Client: How does a nanobody grip helices where charged side chains surround a small hydrophobic patch? My target is a DUF465 domain-containing protein from Gammaproteobacteria.

Target: MLSTEQSEAFMLGEDHSLLKEFPEYKDTIAKLINVDDAFAKDTKHYNTLDKEIRELELQDSPIGDESMHQLKHDRAELKNALHHRLIAGN

Starting nanobody: EVQLVESGGGVVQPGRSLRLSCAASGFTIDDYFMHWVRQAPGKGLEWIGNIFGIGLTYYNPSLKSLVTISRDDSTNTLYLQMNSLRAEDTAIYYCARLPLFDLFRGRPTKDSGYWGKGTLVTVSS

The predicted pose of the binder on its target:
Amino acid sequence: MLSTEQSEAFMLGEDHSLLKEFPEYKDTIAKLINVDDAFAKDTKHYNTLDKEIRELELQDSPIGDESMHQLKHDRAELKNALHHRLIAGN
Amino acid sequence: EVQLVESGGGVVQPGRSLRLSCAASGFTIDDYFMHWVRQAPGKGLEWIGNIFGIGLTYYNPSLKSLVTISRDDSTNTLYLQMNSLRAEDTAIYYCARLPLFDLFRGRPTKDSGYWGKGTLVTVSS
Repeated sequence: MLSTEQSEAFMLGEDHSLLKEFPEYKDTIAKLINVDDAFAKDTKHYNTLDKEIRELELQDSPIGDESMHQLKHDRAELKNALHHRLIAGN
Repeated sequence: EVQLVESGGGVVQPGRSLRLSCAASGFTIDDYFMHWVRQAPGKGLEWIGNIFGIGLTYYNPSLKSLVTISRDDSTNTLYLQMNSLRAEDTAIYYCARLPLFDLFRGRPTKDSGYWGKGTLVTVSS
């Protein structure tokens, strides 16, 4: 059982969205972030975009449906690209 | 230190185009949502649009056909291209670094996020 000081919600809410999505790739993610600048940058972008979308959803955002759809589409495309890199680097 | 400096404002005739610049320092602009926001005399802040990551752009639907946001990552500079300017486009134009939920949940205040001092655009014959 994880301690409250290590709350997954807190850790999940900042720099860990990709790891939460692909926990089986934990070691590969850690390696690629240190050696592949493009992967590190794309991971930062994915984590940022995912955090922003989830915060908009939690707050019943006034953003229109088309804008929310576009954000979620962009998140999915970035996630797919990162997933392919994880598979290739495994 | 995060700094944002807008430039390119001035007096312009109706129907003309204008490009505004925002020089950013203290951070890498493609890592954050970067926004253009304007404030017409006596009005509240109006969000124009933003850019993020590899160049993903999102616009206020009412302004989408009139503006283009772009970025030069090599100079860490944000741009706003405005076309077919009208008198109602007279405003102070700000660049800002803000999370999306601050902007979309309501009109932001300049007390949150990082803002430039603004550049005045006056559309007048």

Consultant: It must cover the patch while satisfying the charges. Initially, binder D30 and D31 face target lysines, F33 and F52 rest against a helix, and CDR3 covers target L56, P62, I63 and L71. Numbering is sequential along each chain. All structures, and all verdicts on binding, are computed rather than measured.

Client: Is the F33Y+G53H variant predicted to gain or lose affinity?

Consultant: Likely to lose a great deal. Binder F33 lies against target E52, and G53 grazes target H45; the variant has no reliable placement. Added bulk may crowd the helix.

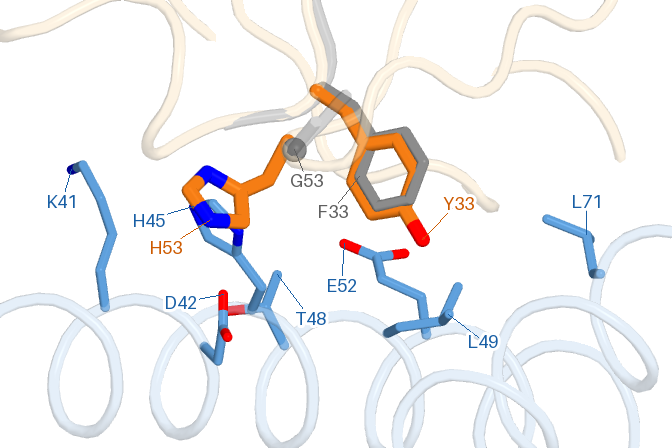
F33Y+G53H overlaid on the earlier pose, with old side chains gray, new ones orange, and target residues including H45 and E52 blue. Throughout, dashed lines are the polar contacts of just the one model drawn; the text goes by what most predictions agree on, which may be fewer bonds.

Client: Does F33R+L56I+F104I compromise binding?

Consultant: Yes, severely, by prediction. These positions normally meet target E52, D74 and the hydrophobic patch, respectively. No dependable complex emerges, so blame cannot be apportioned.

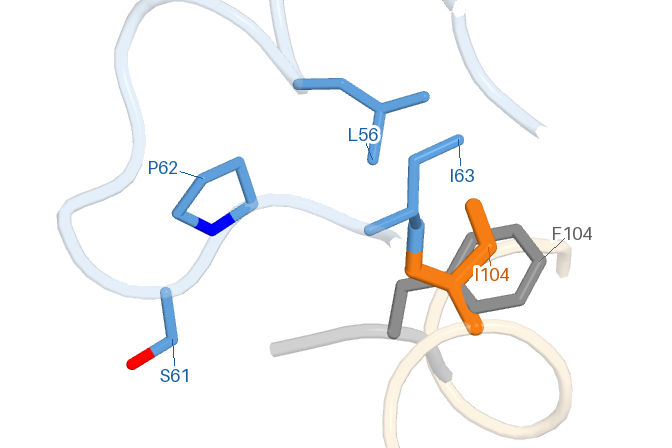
F104I beside target L56, P62 and I63.

Client: Does I54G+S112G leave binding better or worse?

Consultant: Better, as modelled, so it becomes the incumbent, the design we build on. Position 54 still only brushes target H45, and 112 has no lasting contact. Binder D30 gains a hydrogen bond to H45, while D31 loses its own and its salt bridge to target K41. That exchange doesn't clearly explain the gain.

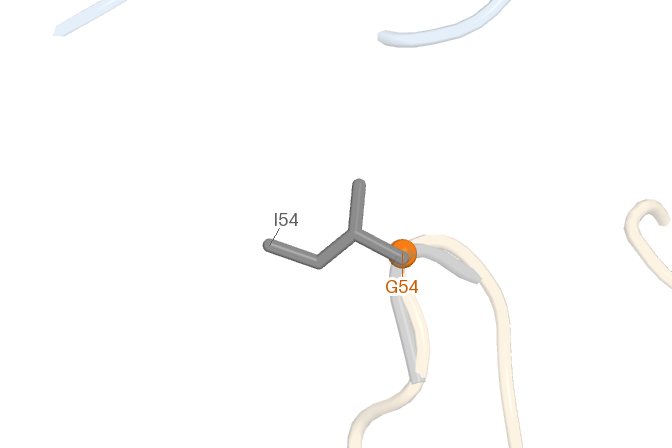
I54G, with no target residue close enough to draw.

Client: Is F33K+P99H a gain, a loss or neutral?

Consultant: A large predicted loss, with no trustworthy binding arrangement. Both original residues sit by target E52, P99 only marginally. Offering that acid a lysine evidently isn't enough in this pairing.

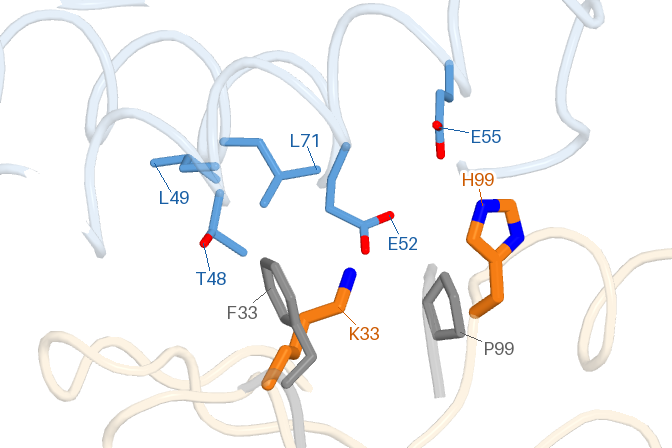
F33K+P99H overlaid on the earlier pose, near target E52 and E55.

Client: Is F33Y alone predicted to gain or lose affinity?

Consultant: A sharp loss is predicted. Adding just a hydroxyl to this CDR1 ring leaves no credible docking. Presumably its seat against target E52 lacks room for the oxygen, or a partner for it.

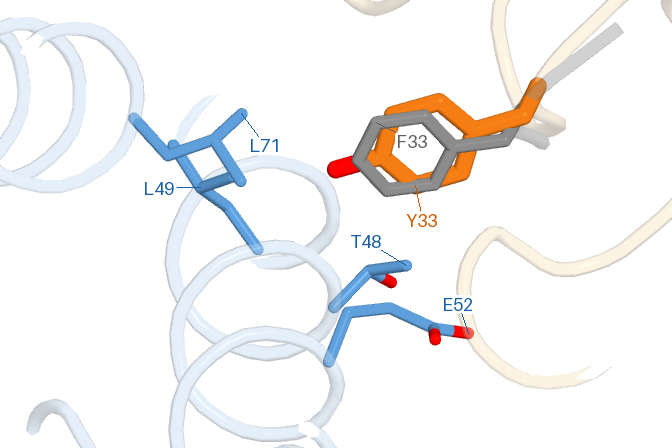
F33Y near target T48, L49 and E52.

Client: Tell me if D30G compromises binding.

Consultant: Yes, it is expected to. In CDR1, D30 forms a salt bridge with target K41 and hydrogen bonds with target H45; glycine merely skims H45. Binder D31 regains its hydrogen bond to H45, apparently too little compensation.

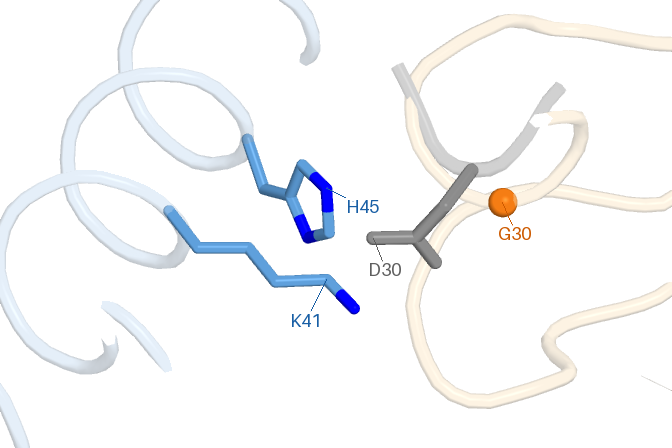
D30G beside target K41 and H45.

Client: Is L100F+D102A+P108G better or worse than the incumbent?

Consultant: Better in the prediction, and all three CDR3 mutations carry forward. F100 keeps the backbone hydrogen bond to target E52 and the packing against target L56 and L71, while reaching I63. Binder F101 gains a backbone bond to target Q59, and D31 recovers target K41. Positions 102 and 108 have no steady contact before or after. The larger ring plausibly fills the patch better, though its contribution isn't isolated.

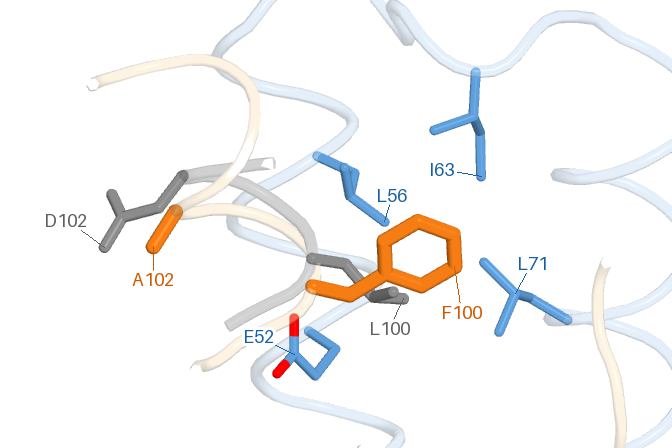
L100F+D102A with target E52, L56, I63 and L71.

Client: Label F101R as gain, loss or neutral.

Consultant: A computed loss. Arginine forms a salt bridge with target E55 but gives up packing on target E52 and the backbone bond to Q59. Binder D31 also loses target K41. The new charge pair seemingly doesn't cover those costs.

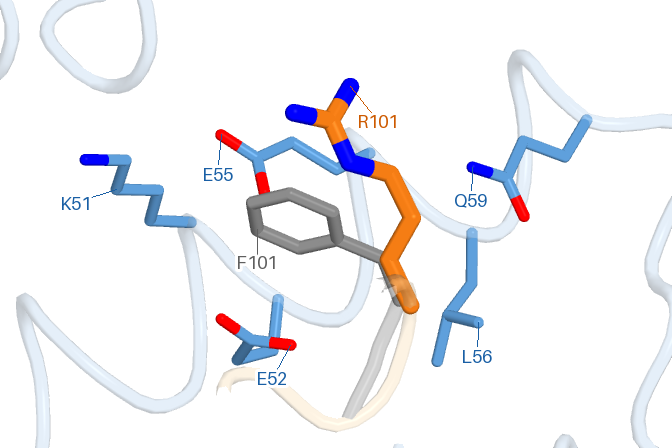
F101R near target E52, E55 and Q59.

Client: Is F33Y+Y59N+F104Y expected to gain or lose affinity?

Consultant: It likely loses heavily, with no convincing pose. Binder Y59 scarcely reaches target S67, while F104 covers target P62 and I63. F33Y is damaging alone and could suffice to explain this.

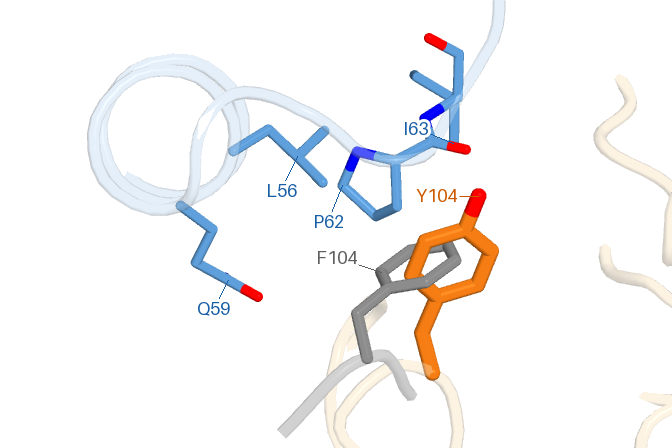
F104Y beside target P62 and I63.

Client: Does F100Q+R105L compromise binding?

Consultant: Yes, badly, in the model, and no reliable complex forms. The mutations remove both the ring on the hydrophobic patch and binder R105's salt bridge to target E55. Polar glutamine probably suits those leucines and isoleucine poorly.

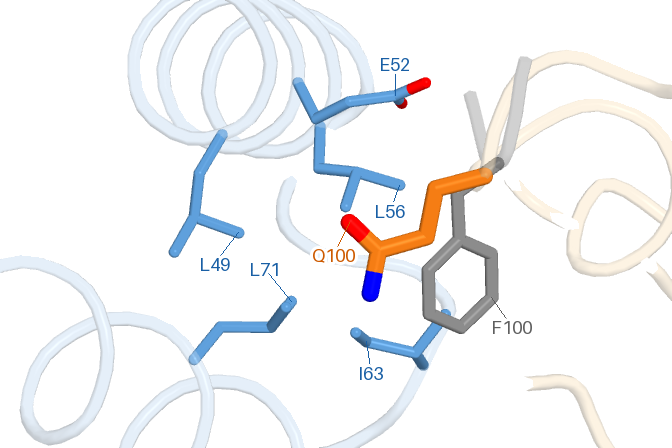
F100Q overlaid on the earlier pose, near target L56, I63 and L71.

Client: Does Y58W+F101H+F104Y bind better or worse?

Consultant: Far worse, by prediction. In CDR2, W58 keeps target L71 but loses tyrosine's packing on target Q70 and hydrogen bond to D74. H101 adds a hydrogen bond to target E52 but drops Q59, Y104 retains its contacts, and binder D31 loses target K41. Position 58 is a reasonable suspect, though not isolated.

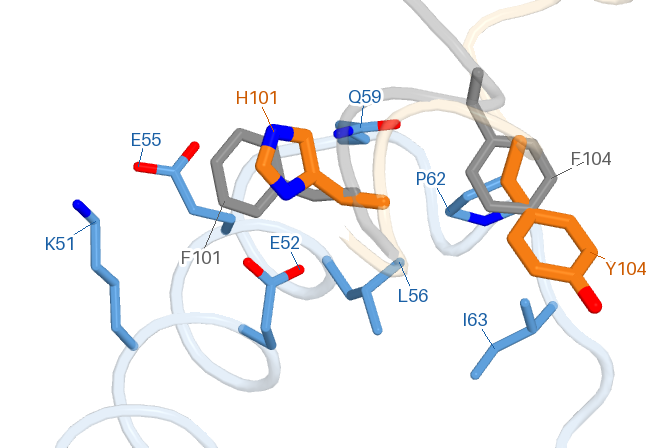
F101H+F104Y with target E52, Q59, P62 and I63.

Client: Assess whether F100I+F104V is expected to gain or lose affinity.

Consultant: A steep loss is likely. I100 touches target E52 and L71 but no longer L56 or I63, and V104 lets go of target P62. Binder F101's backbone bond to target Q59 also disappears. These smaller, branched side chains seem too short to span the patch.

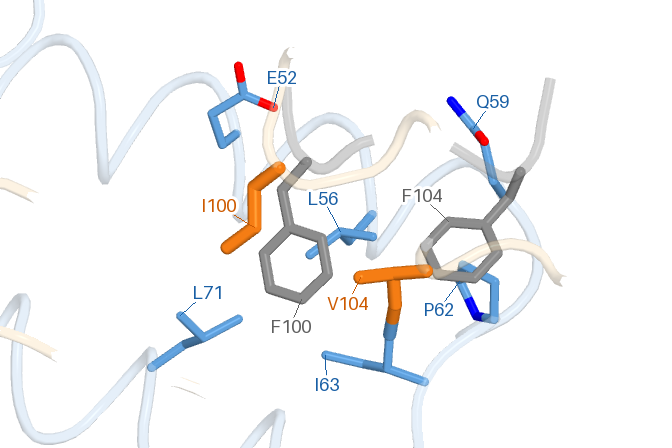
F100I+F104V facing target L56, P62, I63 and L71.

Client: Is binding compromised by D30Y+F33S+F52S?

Consultant: Yes, drastically, as computed, and the variant's placement is uncertain. It removes the charge paired with target K41 and the rings lying on target E52, H45 and T48. Serines probably cannot fill that space.

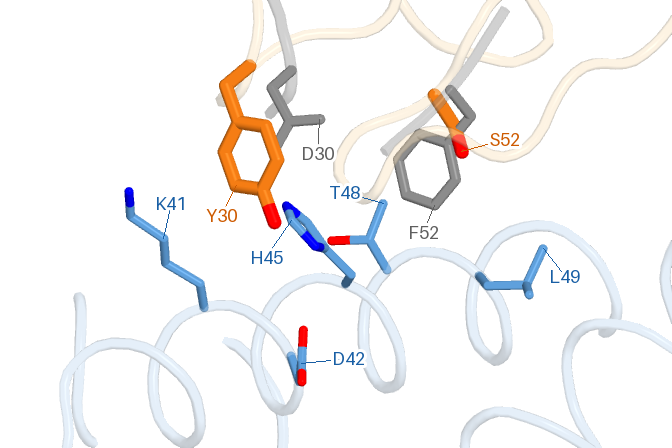
D30Y+F52S near target K41, H45 and T48.

Client: Is F52H+G53E+Y58F better or worse than the incumbent?

Consultant: Much worse in the prediction, without a settled pose. These CDR2 mutations put polar groups beside target H45 and delete the hydroxyl that bonds to target D74. Any of them could be responsible.

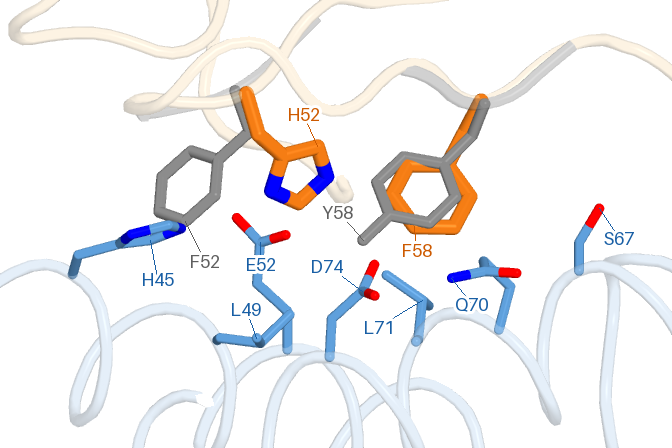
Y58F+F52H with target H45, Q70 and D74.

Client: How would you label D31E+F52T: gain, loss or neutral?

Consultant: A large modelled loss, with no dependable structure to inspect. Glutamate lengthens the acid that pairs with target K41 and K44, while threonine replaces the ring on target H45 and T48. Lost packing is a plausible cause, but unproven.

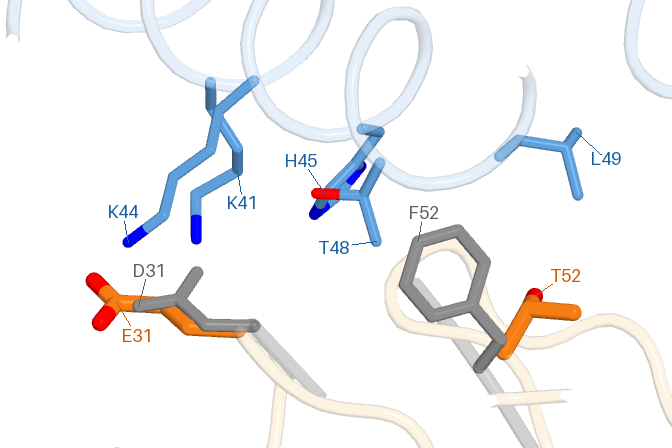
F52T+D31E overlaid on the earlier pose, near target K41, K44 and H45.

Client: Is F101S predicted to gain or lose affinity?

Consultant: Likely to gain, and it becomes the incumbent. Serine keeps the backbone bonds to target E52 and Q59, still touches E55 and L56, and adds a hydrogen bond to E52. Binder F100 now also rests on E52. Histidine offers such a bond too, amid other mutations, so serine's advantage may be bonding with little bulk.

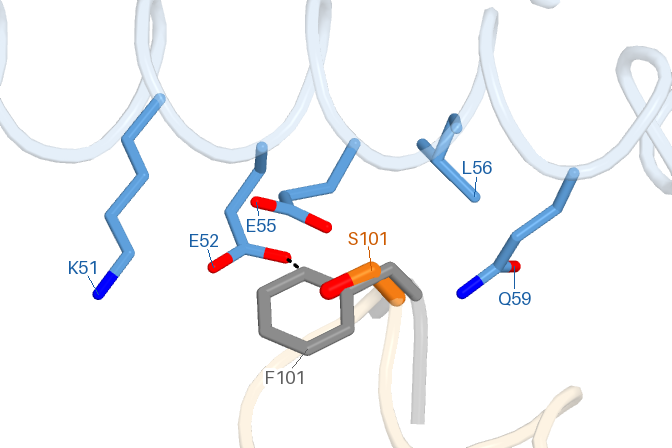
F101S beside target E52, E55 and Q59.

Client: Does R105S compromise binding?

Consultant: No, predicted binding is about the same, and the incumbent stays. The salt bridge to target E55 gives way to a glancing contact with target Q59. Such charge pairs often contribute little when water competes for them.

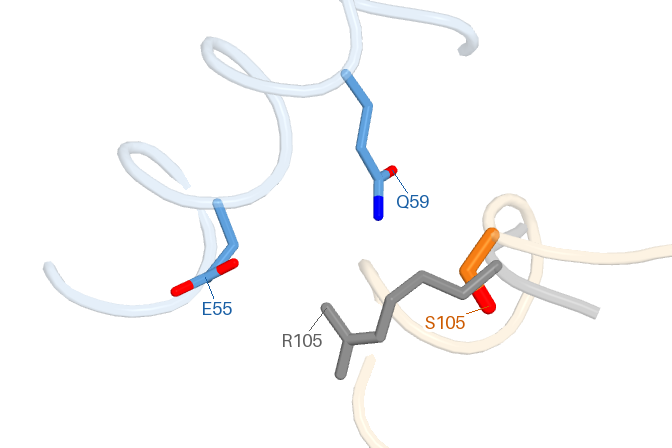
R105S near target E55 and Q59.

Client: Does Y58A leave binding better or worse?

Consultant: Worse, as modelled. Alanine abandons target Q70, L71 and D74, and binder T57 loses its backbone bond to Q70. Binder F52 picks up target L49, apparently without making up the difference.

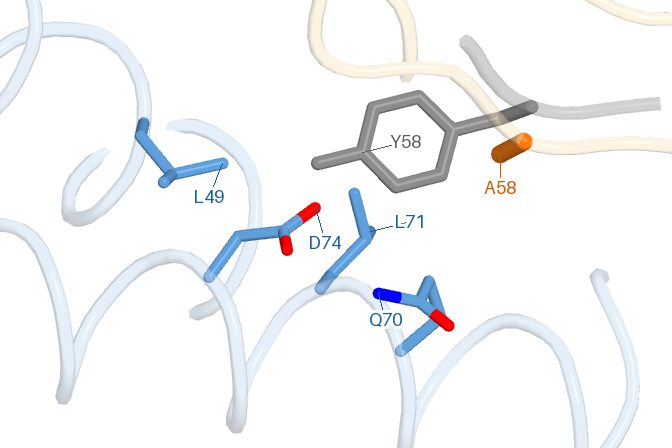
Y58A with target Q70, L71 and D74.

Client: Which design comes out best overall?

Consultant: The one carrying I54G+L100F+F101S+D102A+P108G+S112G, predicted to bind far better than the start, with a confidently modelled interface.

Its sequence: EVQLVESGGGVVQPGRSLRLSCAASGFTIDDYFMHWVRQAPGKGLEWIGNIFGGGLTYYNPSLKSLVTISRDDSTNTLYLQMNSLRAEDTAIYYCARLPFSALFRGRGTKDGGYWGKGTLVTVSS

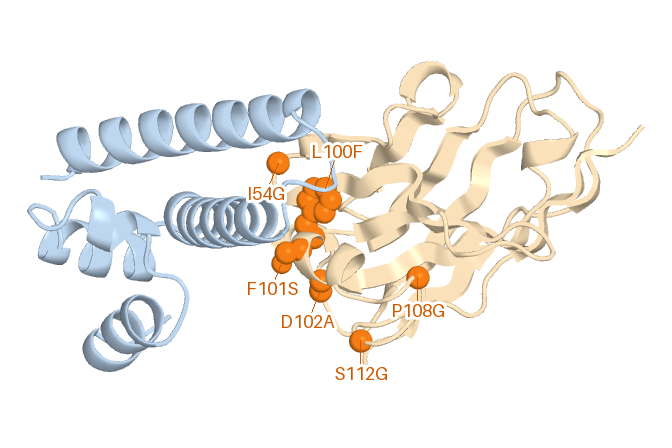
The whole final complex, target pale blue and binder pale orange, with side chains that differ from the start as orange spheres.

Client: What does this target want from a binder?

Consultant: The predictions favor phenylalanines at binder 100 and 104, covering target L56, P62, I63 and L71, with a small serine at 101 bonding to target E52. They favor aspartate at 30 for target K41 and H45, an unmodified phenylalanine at 33, and tyrosine at 58, whose ring packs while its hydroxyl meets target D74. Binder D31 and F52 also look worth keeping, although, like 100 and 104, they change only alongside other positions.

The predictions argue against a hydroxyl on the ring at 33, against smaller or polar side chains at 100 and 104, and against chasing salt bridges to target E55: adding one at 101 comes with a predicted loss, while removing the one at 105 makes little difference.